Interviewer: The target is SigJ, an ECF RNA polymerase sigma factor from Streptomyces: MSKVEEFEELRPLLFSIAYRILGSVGEAEDAVQETWLRFDTSATRPVSAKGFLSATVTRIAIDVLRSARVRREKYVGPCCPSRS

The starting nanobody, numbered sequentially, is: EVQLVESGGGLVQPGGSLRLSCAASGVTGSIIAMGWFRQAPGKGREFVATHVDYEGVDRTNYADSVKGRFTISRDNAGNSVYLQMNSLRAEDTAVYYCLFLVPLSDPDGVVYEYWGQGTQVTVSS

Predicted starting complex, target first:
């Protein structure tokens, strides 16, 4: 079974995981696409494609949430002209 | 075995409130996310709310249709999740399902979805 065929069989699971974390269809689809890129470009074969892919999509989705939280915290804004 | 049991559903008039509970048993590891989905008759499951508390991330997400009316929360032990539903409307009528997303390290490190059996919420005069 090719990498593409393995991935496509698992895509519904990966989307479900990402969507449960992100709550957004578009962000979940992006996470699934990034997961494919990491799987496709991996030099080593994982022992379990399901294990590797489900863990990878989870990590990507968590990182998306972490980045959005950081961006939100940075958007306090240049509110204080007297100081900066 | 992880099992989820929802409770707290019922019949309520428009404008009323309900609090749903979901209790998990058999969870032995970290929980990535807890959430609520709903399914109205003849429709697919619709996202309602999730709480992610995993690896330093603590975030809640709500569907636009419930923002400001519904609040997701969890107990201190993290094995129960709640949905406080205020200002209920007829369109909130559905079976509500809770969800836990759990990474299991054995044997393959697979991330699993666990769903409850559902609890009915009916908003009607």

Designer: All structures and binding effects here come from computer modelling, not measurement.

Interviewer: The first candidate is Y54P/R59D/G109Y. In CDR2, Tyr54 touches target Ile62 and Arg59 touches target Leu65; CDR3's Gly109 grazes the target. What happens?

Designer: It is a poorer predicted binder, so the start remains the working design. No reliable pose emerges to explain why.

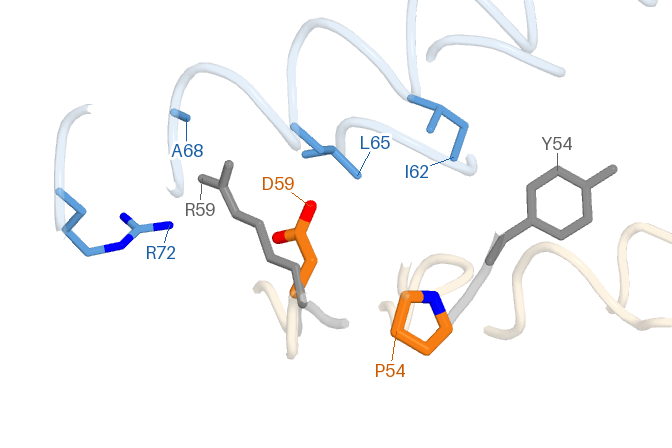
R59D and Y54P overlaid on the earlier pose near target Ile62, Leu65 and Arg72, with old side chains gray, new ones orange and target residues blue. Each close-up shows one of several predicted models, with close polar atoms joined by dashes; some don't hold up in repeat predictions, and the text doesn't count them.

Interviewer: And L101R/V110F, in CDR3? Leu101 contacts target Ile17, Arg20 and Ile21, and Val110 meets target Lys50.

Designer: This is predicted to diminish binding, and its placement is uncertain. Arginine may suit that greasy, positively charged patch badly.

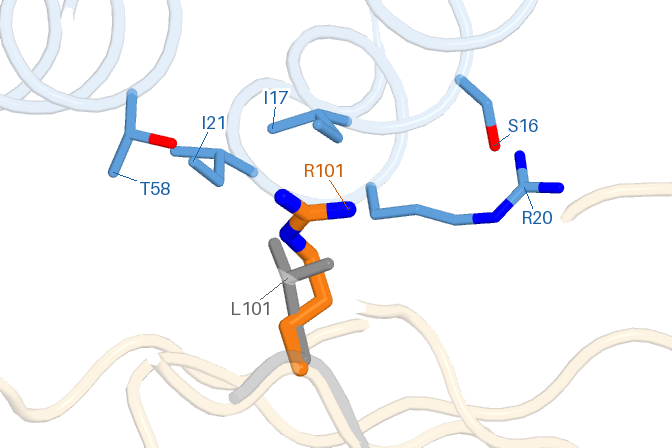
L101R overlaid on the earlier pose near target Ile17, Arg20 and Ile21.

Interviewer: What about A33L/E55R/D106T? Only CDR2's Glu55 has a steady contact, a backbone hydrogen bond to target Arg66.

Designer: The trio is predicted to boost binding and becomes the working design. Leu33, in CDR1, reaches target Arg20 and Ile21, plausibly filling a gap. Arg55 keeps the backbone bond despite nearing target Arg59, and Thr106 stays clear.

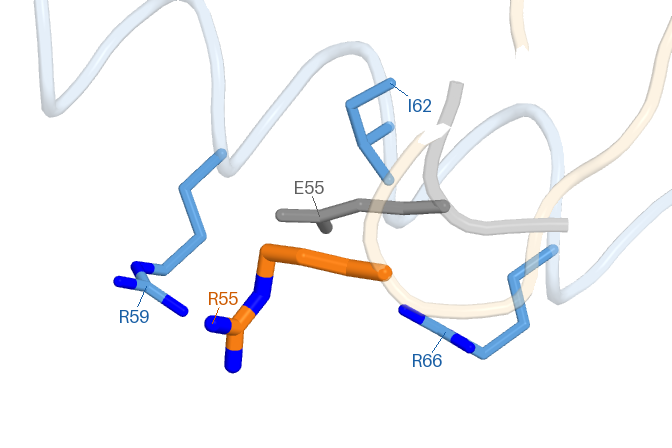
E55R with target Arg59, Ile62 and Arg66.

Interviewer: Take V111M. CDR3's Val111 rests against target Ile17 and Ser54, with a backbone hydrogen bond to the serine.

Designer: That mutation alone is predicted to be very harmful, leaving no trustworthy pose. The site probably needs a compact side chain.

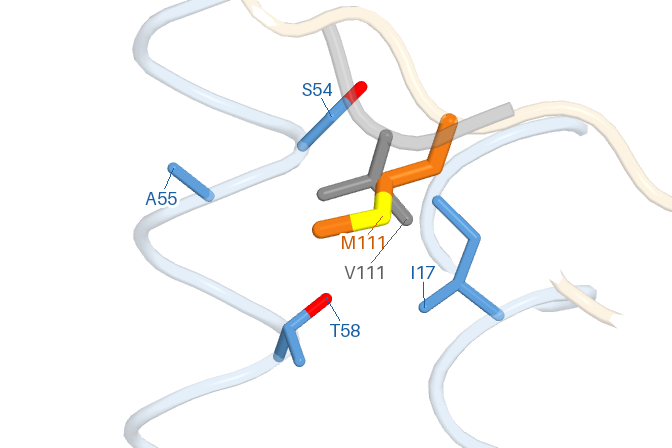
V111M with target Ile17, Ser54 and Thr58.

Interviewer: L99W/D108H/V110N? In CDR3, Leu99 contacts target Arg20, Asp108 brushes target Ser48 and Gly51, and Val110 touches target Lys50 and Gly51.

Designer: Predicted binding diminishes. The nanobody shifts, and although Trp99 retains target Arg20 and Asn110 bonds to target Phe52's backbone, packing on target Ile17 and Ile21 thins. That hydrophobic loss may be the cost.

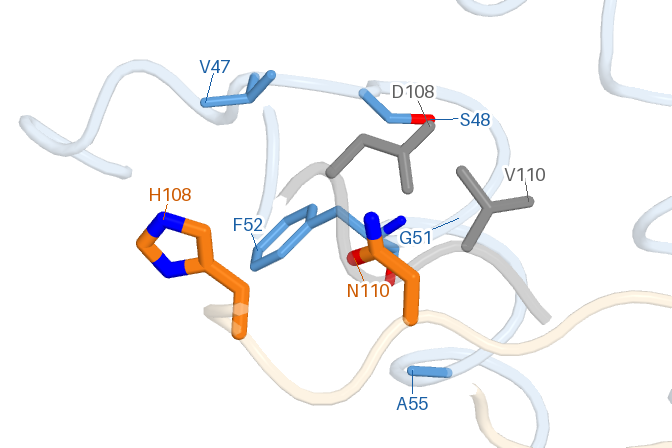
V110N and D108H near target Val47, Gly51 and Phe52, with the old binder overlaid on the new pose.

Interviewer: Consider I32L/G56N/R59Y. CDR1's Ile32 touches target Thr58, Gly56 skims target Arg66, and binder Arg59 hydrogen-bonds to target Leu65's backbone.

Designer: The combination is predicted to be harmful. Leu32 keeps its contact, Asn56 holds none, and Tyr59 lies against target Leu65 without the bond, which may matter.

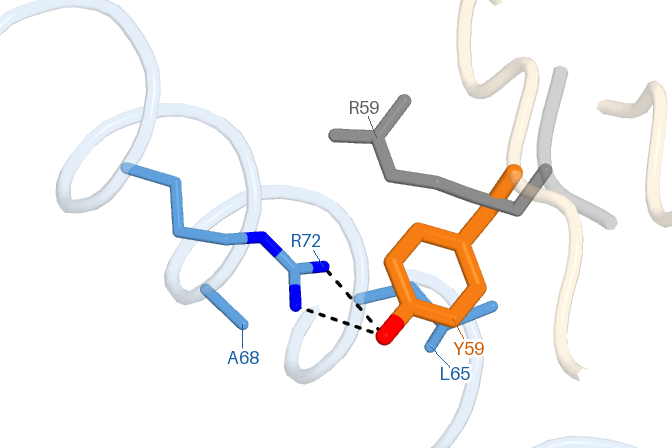
R59Y with target Leu65, Ala68 and Arg72.

Interviewer: How about D58R/Y112E? Neither CDR2's Asp58 nor CDR3's Tyr112 steadily touches the target.

Designer: This is a better predicted binder, and we keep both mutations. Glu112 forms a salt bridge with target Lys50, the likelier cause, since Arg58 has no steady partner.

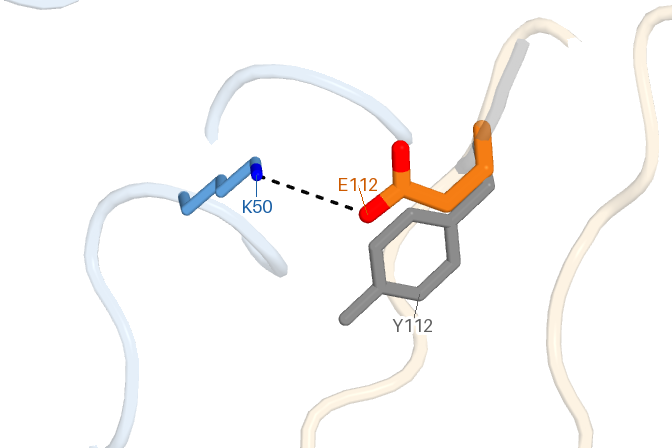
Y112E with target Lys50.

Interviewer: G56S/R59M/V111H? Gly56's backbone now bonds to target Arg69, binder Arg59 bonds to target Leu65, and Val111 meets target Ile17 and Ser54.

Designer: Predicted binding diminishes sharply. Met59 and His111 touch more residues, but the bonds to target Leu65, Arg66 and Arg69 vanish. Bulk at 111 may again be a problem.

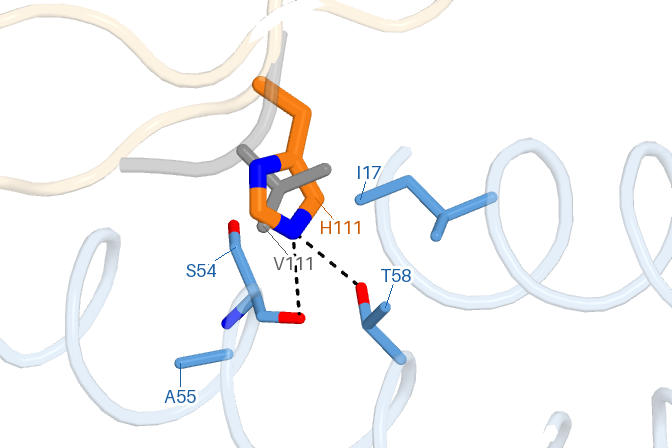
V111H with target Ile17, Ser54 and Thr58.

Interviewer: What does V110L do, where valine contacts target Lys50?

Designer: It is predicted to be helpful and joins the working design. Leucine also covers target Gly51, while binder Asp108 gains contact with that glycine and a bond to target Ser48's backbone. The longer side chain seems to settle the loop.

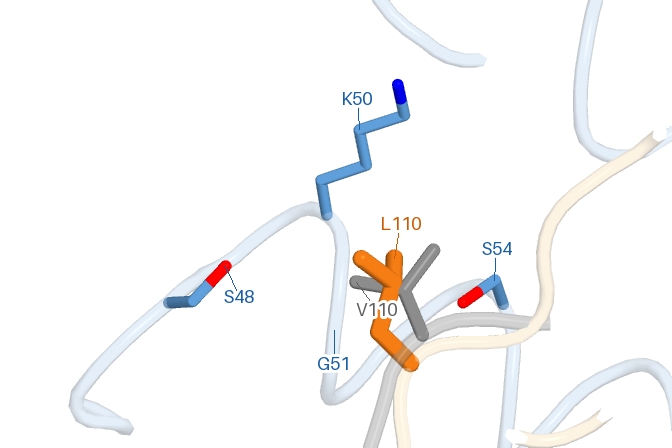
V110L with target Ser48, Lys50 and Gly51.

Interviewer: Then T50S/D108T? CDR2's Thr50 grazes target Arg20, and Asp108 has those contacts with target Ser48 and Gly51.

Designer: We get a much poorer predicted binder. The pose moves and neither replacement holds the target, suggesting aspartate is an anchor.

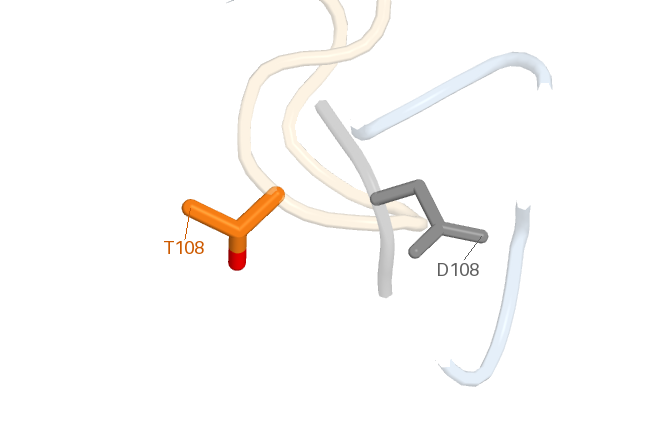
D108T, with the old binder overlaid on the new pose and no target residue close enough to draw.

Interviewer: R55E/L110V restores two starting residues. Arg55's backbone bonds to target Arg66, and Leu110 covers target Lys50 and Gly51.

Designer: The pair is predicted to diminish binding, even though Glu55 gains a salt bridge with target Arg59. Val110 keeps both neighbours, but binder Asp108 loses its bond to target Ser48, consistent with leucine supporting the loop.

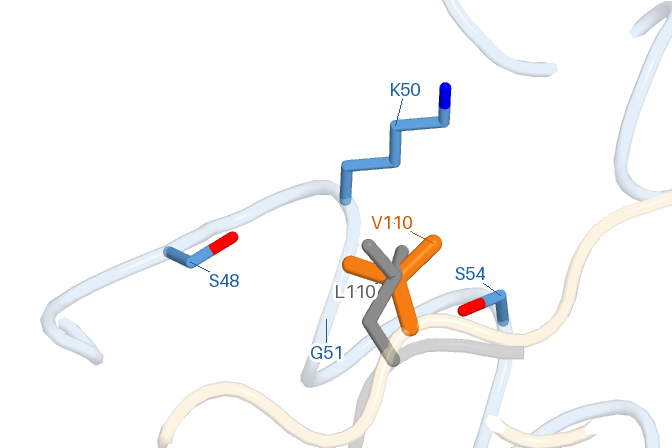
L110V with target Ser48, Lys50 and Gly51.

Interviewer: And Y54T/D108S/G109Y? Tyr54 leans on target Ile62, Asp108 holds target Ser48, and Gly109 skims target Gly51 and Ala55.

Designer: These are predicted to be very harmful, with no dependable pose. Losing the aspartate or crowding the helix with tyrosine could each contribute.

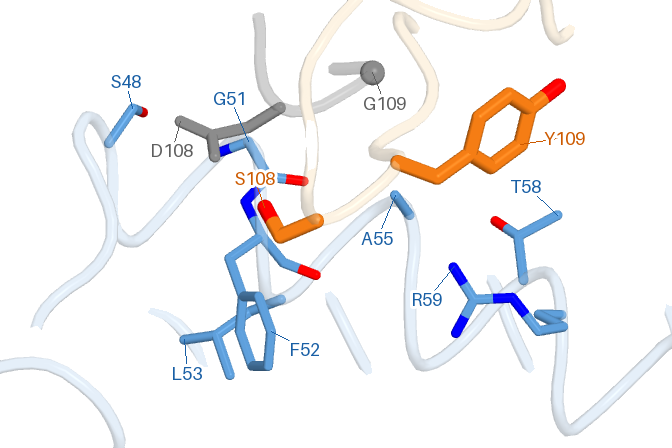
D108S and G109Y overlaid on the earlier pose near target Ser48, Gly51 and Ala55.

Interviewer: V57F? CDR2's Val57 nestles among target Ile62, Leu65 and Arg66.

Designer: Phenylalanine makes a poorer predicted binder. It touches the same residues, but binder Arg55 loses its backbone bond to target Arg66, perhaps because the ring pushes the loop away.

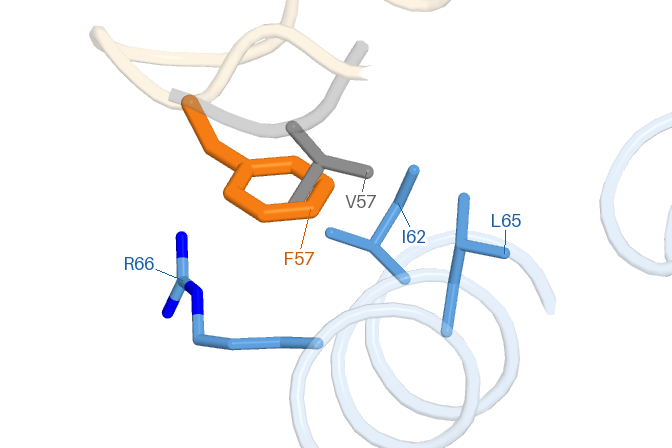
V57F with target Ile62, Leu65 and Arg66.

Interviewer: What of L99V/L101P/V111L? Leu99 touches target Arg20, Leu101 target Ile21, and Val111 target Ser54.

Designer: They are predicted to diminish binding greatly, and the model cannot place the nanobody convincingly. Proline may distort CDR3, and position 111 is enlarged again.

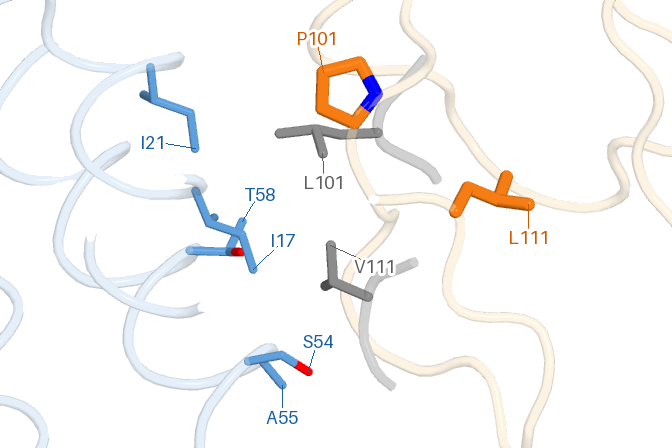
V111L and L101P overlaid on the earlier pose near target Ile17, Ile21 and Ser54.

Interviewer: Y54F/D108E/L110V? The current residues contact target Ile62, Ser48 and Lys50 respectively, the latter two sharing target Gly51.

Designer: Conservative as it looks, this is a far poorer predicted binder. Phe54 only grazes target Ile62, Glu108 loses target Ser48, and Val110 loses target Lys50. Charge alone apparently cannot replace aspartate's fit, though the effects are entangled.

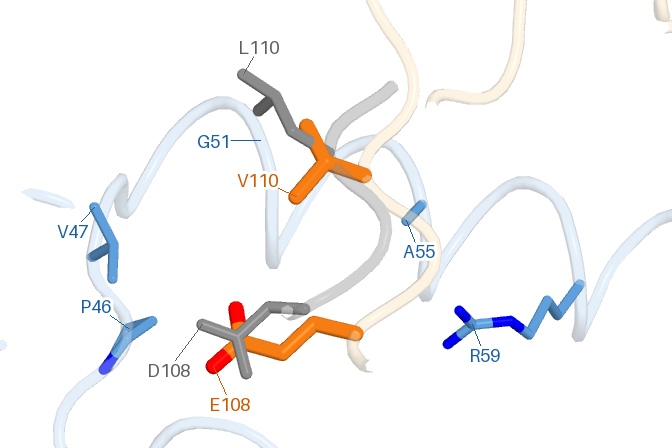
D108E and L110V near target Val47, Gly51 and Ala55, with the old binder overlaid on the new pose.

Interviewer: How does L101M/V102I/P103A fare? Leu101 touches target Ile21, while its two CDR3 neighbours lack steady contacts.

Designer: It is predicted to boost binding, and all three carry forward. Flexible Met101 spans target Ile17, Arg20 and Ile21, and binder Asp108 now bonds to target Ser48's side chain. Ile102 and Ala103 stay clear, but might reshape the loop.

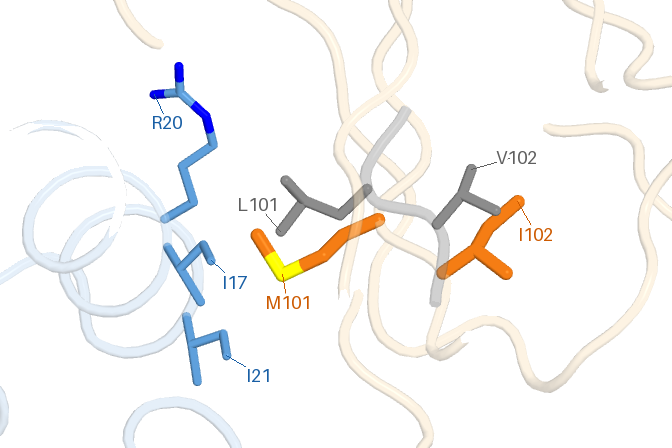
L101M and V102I with target Ile17, Arg20 and Ile21.

Interviewer: R58D/L110A/E112Y? Arg58 brushes target Arg69, Leu110 covers target Lys50 and Gly51, and Glu112 pairs with that lysine.

Designer: The set is predicted to be harmful. All three replacements merely graze the target, and binder Asp108's bond disappears. Giving up both packing and a salt bridge at target Lys50 probably explains it.

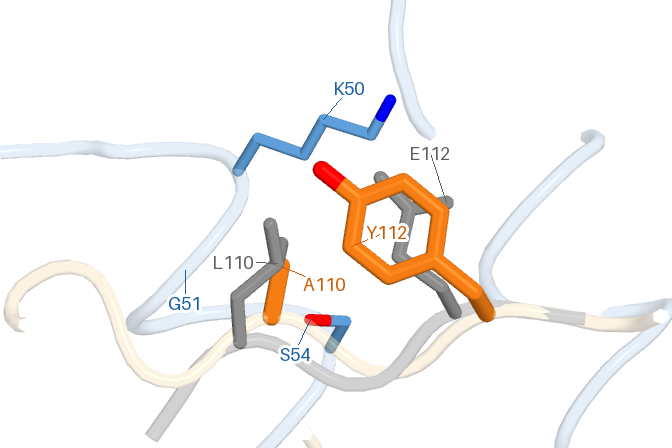
L110A and E112Y with target Lys50, Gly51 and Ser54.

Interviewer: And L33E/D108T/G109F? Leu33 contacts target Arg20 and Ile21, Asp108 bonds to target Ser48, and Gly109 skims target Gly51 and Ala55.

Designer: Predicted binding diminishes steeply, and the pose shifts. Glu33 pairs with target Arg20 but leaves Ile21, Thr108 detaches, and Phe109 meets target Ala55 and Arg59. The new contacts seemingly cannot replace the lost ones.

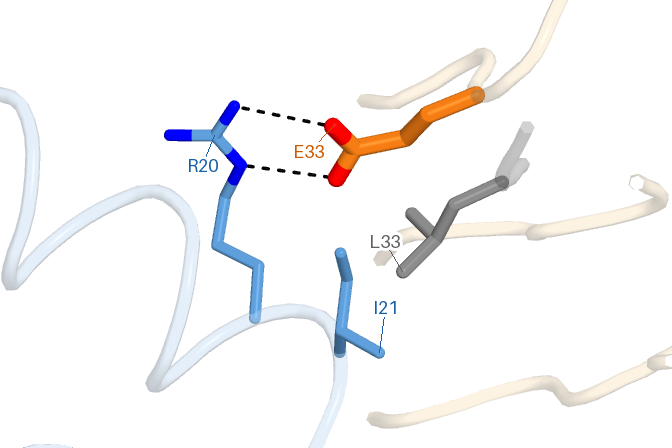
L33E with target Arg20 and Ile21.

Interviewer: Which design comes out best?

Designer: The one carrying A33L/E55R/D58R/L101M/V102I/P103A/D106T/V110L/Y112E, a far better predicted binder than the start, with a confidently modelled interface: EVQLVESGGGLVQPGGSLRLSCAASGVTGSIILMGWFRQAPGKGREFVATHVDYRGVRRTNYADSVKGRFTISRDNAGNSVYLQMNSLRAEDTAVYYCLFMIALSTPDGLVEEYWGQGTQVTVSS

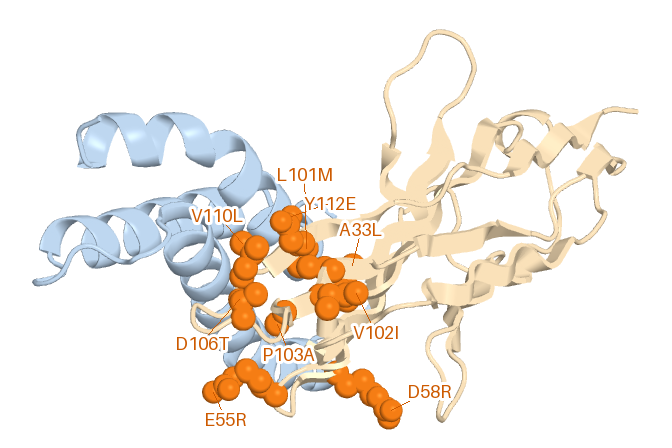
The final complex, with the target pale blue, the binder pale orange and side chains that differ from the start as orange spheres.

Interviewer: So what does this target want?

Designer: The predictions favor hydrophobic binder residues, Ile32, Leu33, Leu99 and Met101, around target Ile17, Arg20 and Ile21, with binder Glu113 pairing with that arginine. CDR3 does best with Asp108 bonding to target Ser48, Leu110 and Glu112 against target Lys50, and compact Val111 at target Ser54. In CDR2, binder Tyr54, Val57 and Arg59 cover target Ile62 and Leu65, alongside backbone bonds to target Arg66 and Arg69.

Avoid enlarging binder positions 57 and 111, or trading packing for a salt bridge. Replacing Tyr54, Arg59, Asp108 or Gly109 in the binder also looks risky, though those mutations always come with others.